# Changing a nanobody against an ArsR family regulator

The target is an ArsR family transcriptional regulator: MIVVPDKTMKLKYSIIGAGSRILKELDTPQTVSSLWEKVRHSDEVGTFDKYVLILDFLYALGLIEFKEGLLKKVNKNDKEGQMR

The starting nanobody (both chains are numbered sequentially): QVQLQESGGGLVQPGGSLRLSCAASGSTSNIKSIGWYRQVPGKERELVATIIGEDIKVFADSARGRFTISRGNAKNTVYLQMNNLKPEDTAVYYCWSRVIGDTIIETWGQGTQVTVSS

All structures and outcomes here were computed, and none was measured.

1. In the variant changing the binder's aspartate 102 to serine, predicted recognition of the target was intact. Asp102, in the CDR3 loop, had no stable contact, so its charge may have mattered little. The variant could not be placed reliably, and the starting design remained the current lead.

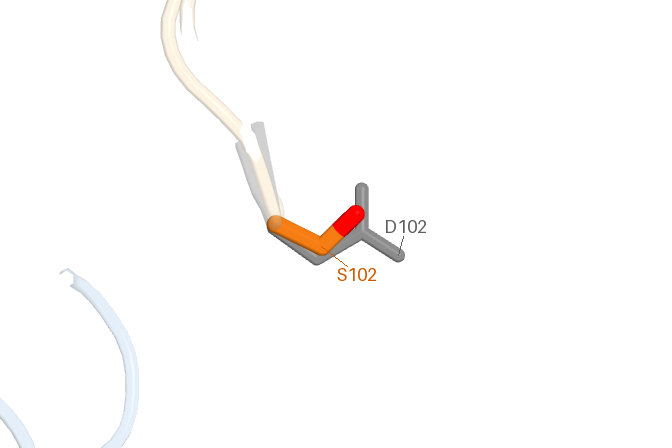
Aspartate 102 to serine, with the old side chain gray and the new one orange; target residues, blue in these close-ups, are too distant to appear here. Each close-up shows one of several predicted models, with close polar atoms joined by dashes; the description keeps to bonds found in a majority of the models.

2. Changing glycine 101 to phenylalanine left predicted binding about where it was. This CDR3 glycine only grazed the target's Val32 and Phe48. An aromatic ring could in principle pack against such nonpolar neighbors, but the variant's placement was uncertain, and the change was not kept.

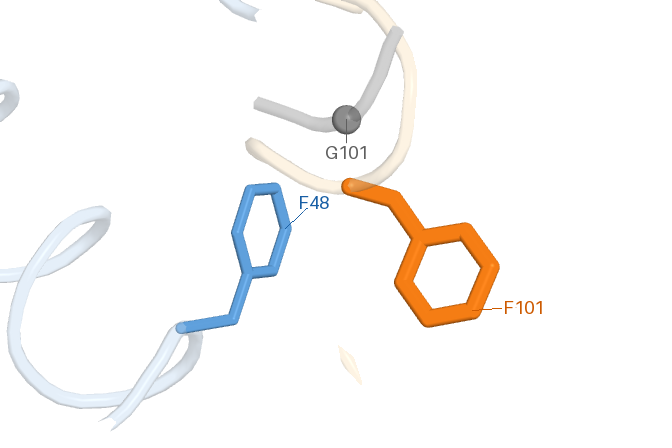
Glycine 101 to phenylalanine, overlaid on the earlier design's pose, beside the target's Phe48.

3. Relative to the current lead, changing arginine 98 to lysine was predicted to worsen binding. Arg98, in CDR3, formed a salt bridge with the target's helical Asp56 and lay against its Tyr59. Lysine kept the positive charge but gave no dependable pose, suggesting that charge alone was insufficient. Arginine stayed.

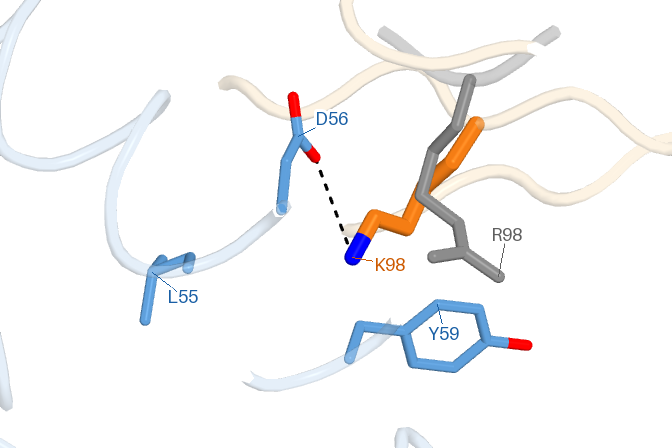
Arginine 98 to lysine, with the target's Leu55, Asp56 and Tyr59.

4. Carrying isoleucine 104 to tryptophan, the binder was predicted to bind better than the current lead. Ile104, in CDR3, had rested on the target's Phe66, whereas tryptophan also reached Val32, Tyr59 and Leu71. The binder shifted, and its Trp96 met the target's Tyr59. The broad indole ring probably suited this largely nonpolar patch spanning helices and strands. This variant became the current lead.

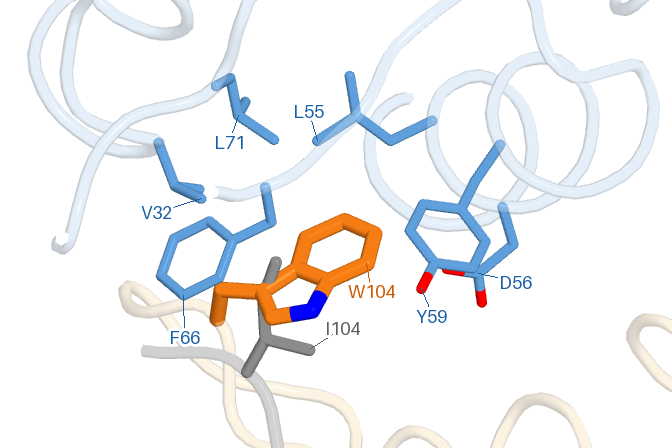
Isoleucine 104 to tryptophan, among the target's Val32, Leu55, Asp56, Tyr59, Phe66 and Leu71.

5. Changing arginine 98 to lysine, now alongside Trp104, made predicted binding weaker. Arginine still held its salt bridge to the target's Asp56, and lysine again left the pose unresolved. Its single amino group may have been a poor substitute for arginine's flat guanidinium, which can offer a carboxylate several hydrogen bonds. The change was dropped.

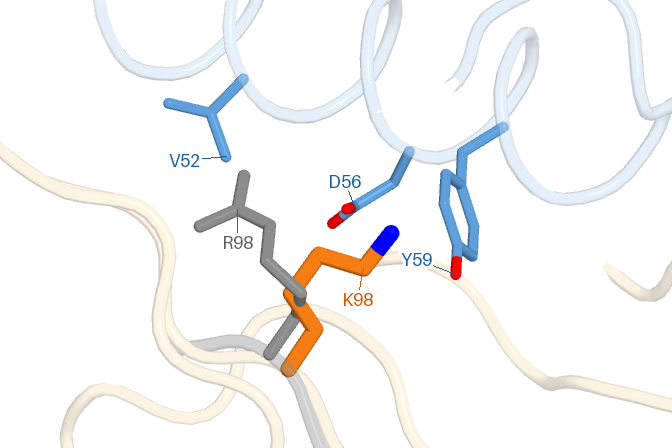
Arginine 98 to lysine, near the target's Val52, Asp56 and Tyr59.

6. Given threonine 50 to isoleucine, the model expected essentially unaltered binding. Both side chains at this CDR2 position just brushed the target's Ala60, so a more hydrophobic residue apparently had little extra surface to cover. Threonine stayed.

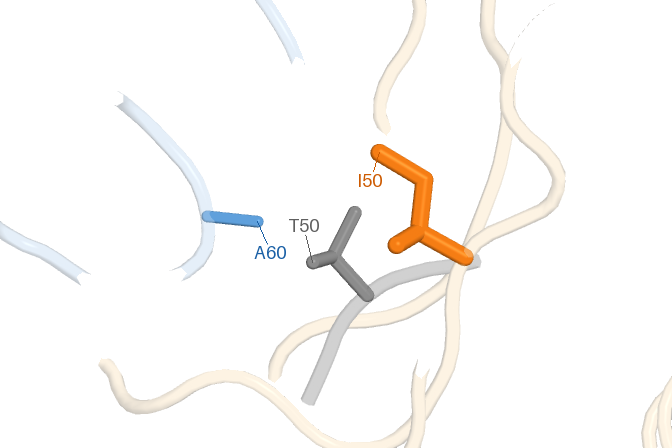
Threonine 50 to isoleucine, beside the target's Ala60.

7. In the arginine 98 to histidine variant, predicted recognition was preserved. Histidine replaced the salt bridge to the target's Asp56 with a hydrogen bond and still lay against that residue. The binder's Ile100 also gained contact with the target's Phe48 and Val52. A flat, nitrogen-bearing group may have mattered more here than a full charge, though the added packing could also have compensated. The current lead kept arginine.

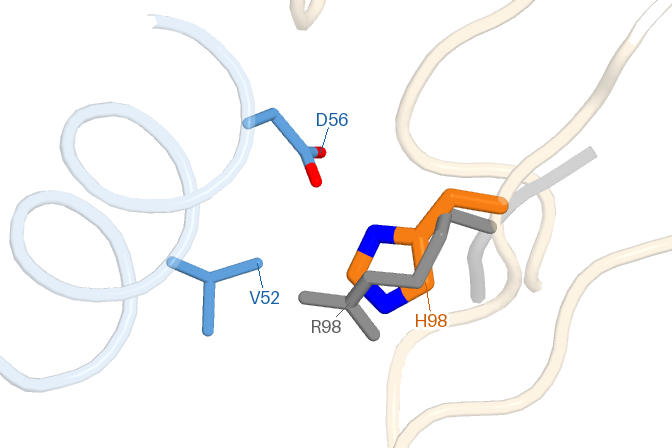
Arginine 98 to histidine, with the target's Val52 and Asp56.

8. With glycine 101 changed to aspartate, predicted binding stayed put. Glycine had skimmed the target's Phe48, and aspartate only skimmed Phe48 and Val32, neither of which complements a negative charge. The binder's Ile100 gained the target's Val52 while Trp104 lost the target's Val32, perhaps an even trade. The change was not adopted.

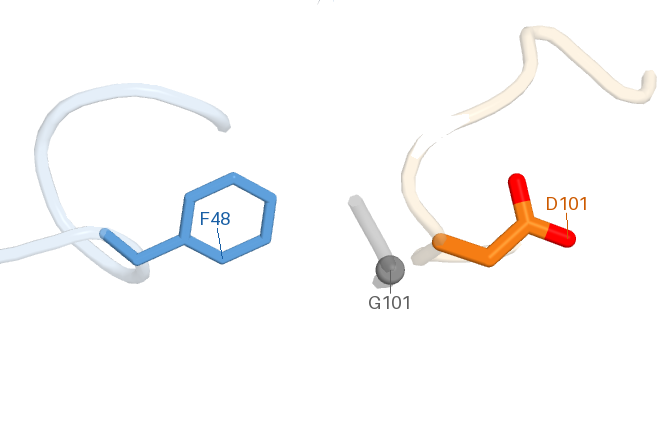
Glycine 101 to aspartate, near the target's Phe48.

9. Compared with the current lead, the arginine 98 to leucine variant was predicted to bind far worse. Leucine can offer the target's Asp56 neither a salt bridge nor a side-chain hydrogen bond, and no reliable pose emerged. Taking a polar partner from that carboxylate was the likely cost, and arginine remained.

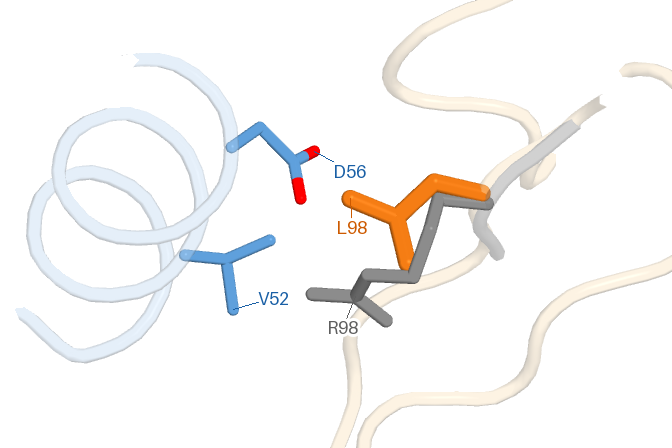
Arginine 98 to leucine, overlaid on the earlier design's pose, with the target's Val52 and Asp56.

10. Carrying lysine 32 to serine, the binder outdid the current lead in predicted binding. In CDR1, Lys32 had lain against the target's Val52 and Leu53, whereas serine hydrogen-bonded to Asp56. As the binder repositioned, its Ser33 lost a hydrogen bond to that same aspartate, its Arg98 met the target's Tyr59, and its Ile100 met the target's Val52 and Leu55. The short side chain may have allowed a snugger fit along the helix. This became the current lead.

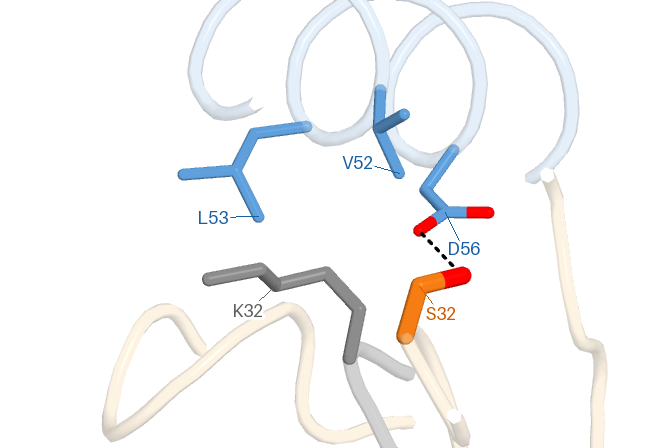
Lysine 32 to serine, with the target's Val52, Leu53 and Asp56.

11. Changing glycine 101 to serine and aspartate 102 to serine together made predicted binding stronger. Position 101 still only brushed the target's Val32 and Phe48, while position 102 added a faint touch on Val32 to its existing one on the target's Ser33. These contacts did not explain the gain. The change at 102 had been neutral alone in an earlier design, so neither could be credited separately. Both were carried forward.

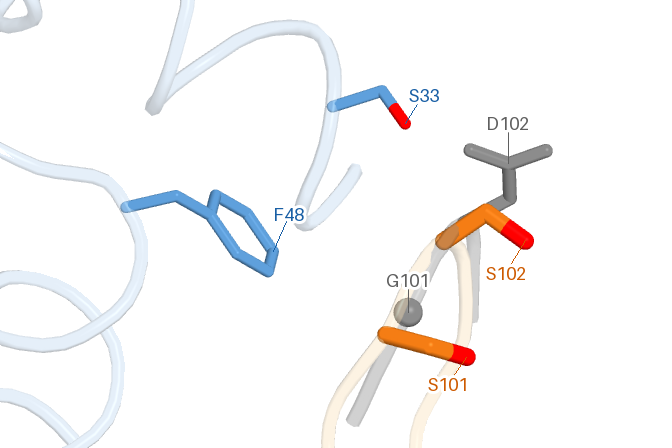
Glycine 101 to serine and aspartate 102 to serine, near the target's Ser33 and Phe48.

12. Given arginine 98 to tyrosine, the model expected greatly diminished binding. Arginine had bridged to the target's Asp56 and rested on Tyr59, while the variant had no trustworthy pose. Tyrosine can donate a hydrogen bond, but its long, rigid ring may have been unable to aim the hydroxyl where arginine or histidine placed a nitrogen. The change was discarded.

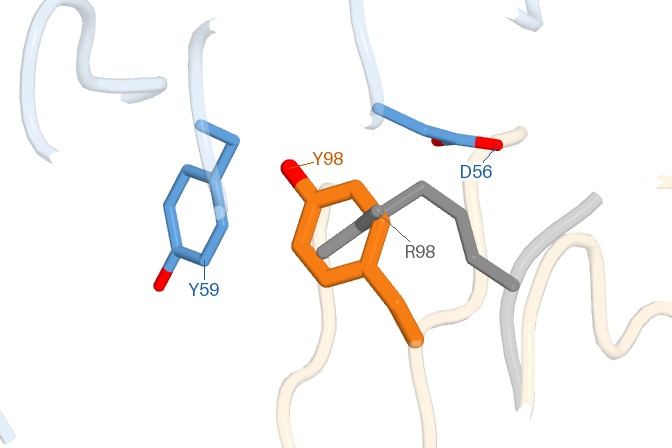
Arginine 98 to tyrosine, with the target's Asp56 and Tyr59.

13. In the valine 99 to alanine variant, predicted recognition was better. Valine had no lasting target contact, and alanine only grazed the target's Val52. Elsewhere, the binder's Ser33 regained its hydrogen bond to the target's Asp56, Arg98 traded packing on the target's Tyr59 for Asp56, and Ile100 reached the target's Phe48. Both Ile100 and Trp104 left the target's Leu55. The benefit was probably indirect, with a smaller residue letting CDR3 settle differently. This became the current lead.

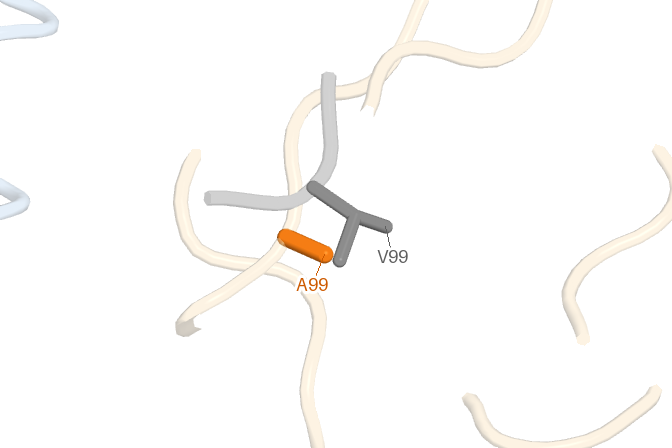
Valine 99 to alanine, with no target residue near enough to be drawn.

14. With the binder's serine 33 changed to glutamate, predicted binding fell sharply. This CDR1 serine had sat against the target's Asp56 and hydrogen-bonded to it. Glutamate would bring extra bulk and a like charge to that spot, plausibly explaining why no settled pose was found. Serine stayed.

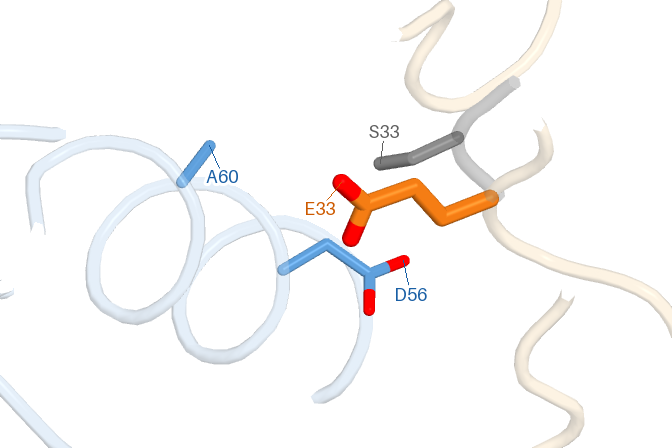
The binder's serine 33 to glutamate, with the target's Asp56 and Ala60.

15. Relative to the current lead, changing alanine 99 to tyrosine was predicted to make binding much worse. Both residues made only glancing contact with the target's Val52, so the contacts did not account for the loss. Since alanine had also beaten valine, bulk here may have disturbed the loop itself. Alanine was retained.

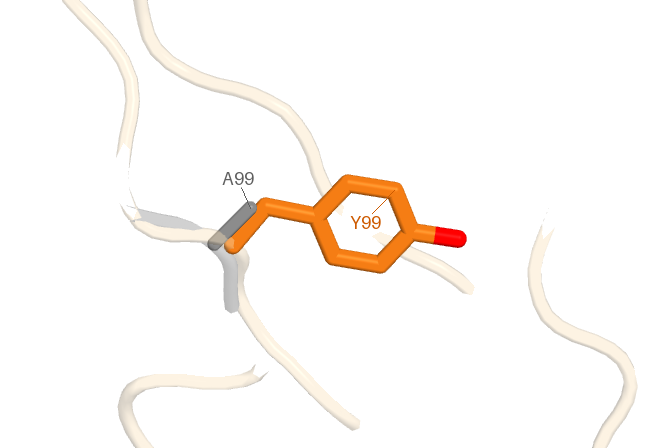
Alanine 99 to tyrosine, with no target residue close enough to appear.

16. Carrying valine 58 to isoleucine, the binder was expected to bind much like the current lead. Either branched, nonpolar side chain at this CDR2 position nestled against the target's Phe57 and Ala60. The extra carbon found no new partner, and valine stayed.

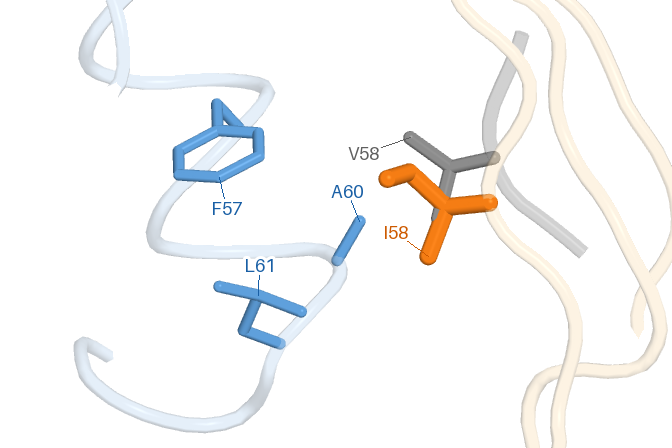
Valine 58 to isoleucine, with the target's Phe57, Ala60 and Leu61.

17. Changing glycine 53 to proline made predicted binding weaker. In CDR2, glycine had scarcely reached the target's Leu53, while proline pressed against Leu53 and Asp56. The binder's Glu54 gained the target's Leu11, but Asp55 lost the target's Thr8 and Ile100 lost the target's Asp49. Proline's constrained backbone may have cost more than its new packing supplied, and it was not kept.

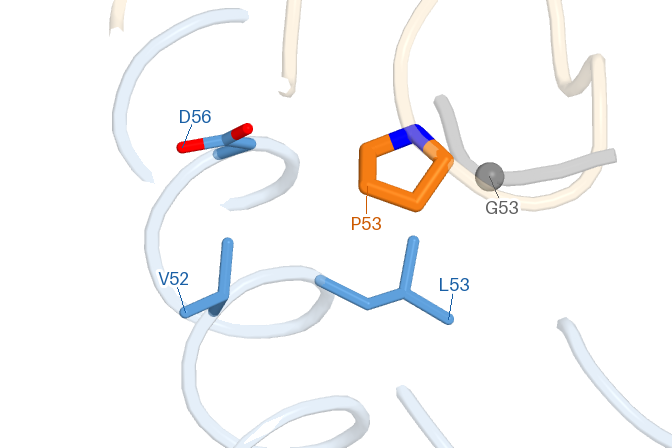
The binder's glycine 53 to proline, with the target's Val52, Leu53 and Asp56.

18. Given tryptophan 104 to isoleucine, the model expected far weaker binding. Isoleucine still reached the target's Val32, Tyr59, Phe66 and Leu71, but the binder moved. Its Ser33 lost the hydrogen bond to the target's Asp56, and its Asp55 and Trp96 left the target's Thr8 and Tyr59, respectively. Arg98 and Ile100 regained the target's Tyr59 and Leu55. Tryptophan probably filled the patch more fully and steadied the wider interface, and it stayed.

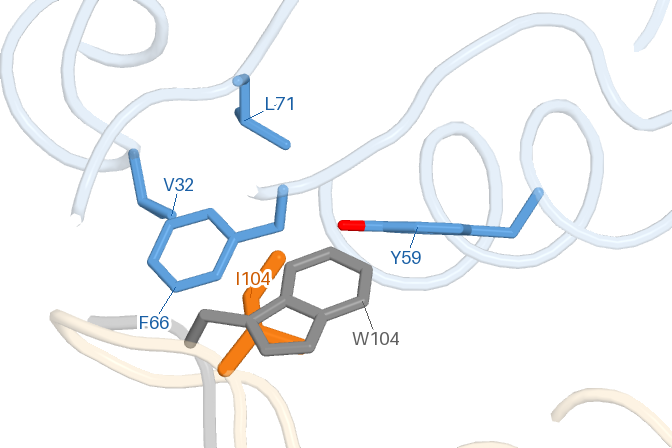
Tryptophan 104 to isoleucine, among the target's Val32, Tyr59, Phe66 and Leu71.

19. In the isoleucine 52 to tryptophan variant, predicted recognition was much poorer. Ile52, in CDR2, had fitted against the target's Leu53, Asp56 and Phe57. The variant could not be positioned with confidence, perhaps because this already occupied stretch of helix had no room for an indole. The change was dropped.

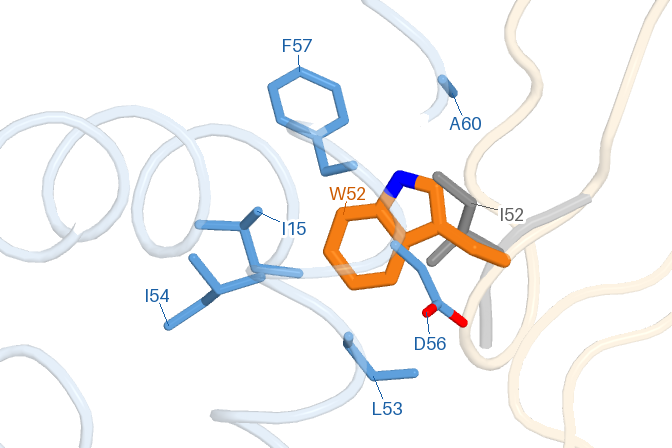
Isoleucine 52 to tryptophan, overlaid on the earlier design's pose, with the target's Ile15, Leu53, Ile54, Asp56, Phe57 and Ala60.

The best design overall came from trial 13. It carried Ser32, Ala99, Ser101, Ser102 and Trp104, and was predicted to bind far better than the start, with a confidently modelled interface.

Its sequence was: QVQLQESGGGLVQPGGSLRLSCAASGSTSNISSIGWYRQVPGKERELVATIIGEDIKVFADSARGRFTISRGNAKNTVYLQMNNLKPEDTAVYYCWSRAISSTWIETWGQGTQVTVSS

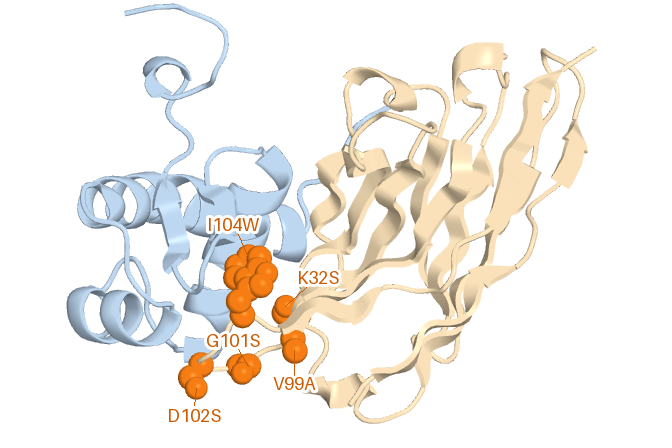
The final complex, with the target pale blue, the binder pale orange and side chains that differ from the start shown as orange spheres.

The predictions favored surrounding the target's Asp56 with hydrogen-bond donors: small serines at binder positions 32 and 33, and arginine at 98, where histidine was a comparable alternative in an earlier design. They also favored tryptophan at 104, covering the target's Val32, Tyr59, Phe66 and Leu71.

Medium-sized nonpolar side chains supported these anchors. The binder's Ile52 and Val58 (or isoleucine) met the surface around the target's Phe57, while its Ile100 lay against the target's Phe48, Asp49 and Val52. Within CDR3, the predictions favored a small residue at 99 and the pair of serines at 101 and 102.

They disfavored glutamate at binder position 33, tryptophan at 52, proline at 53, lysine, leucine or tyrosine at 98, tyrosine at 99, and a return to isoleucine at 104.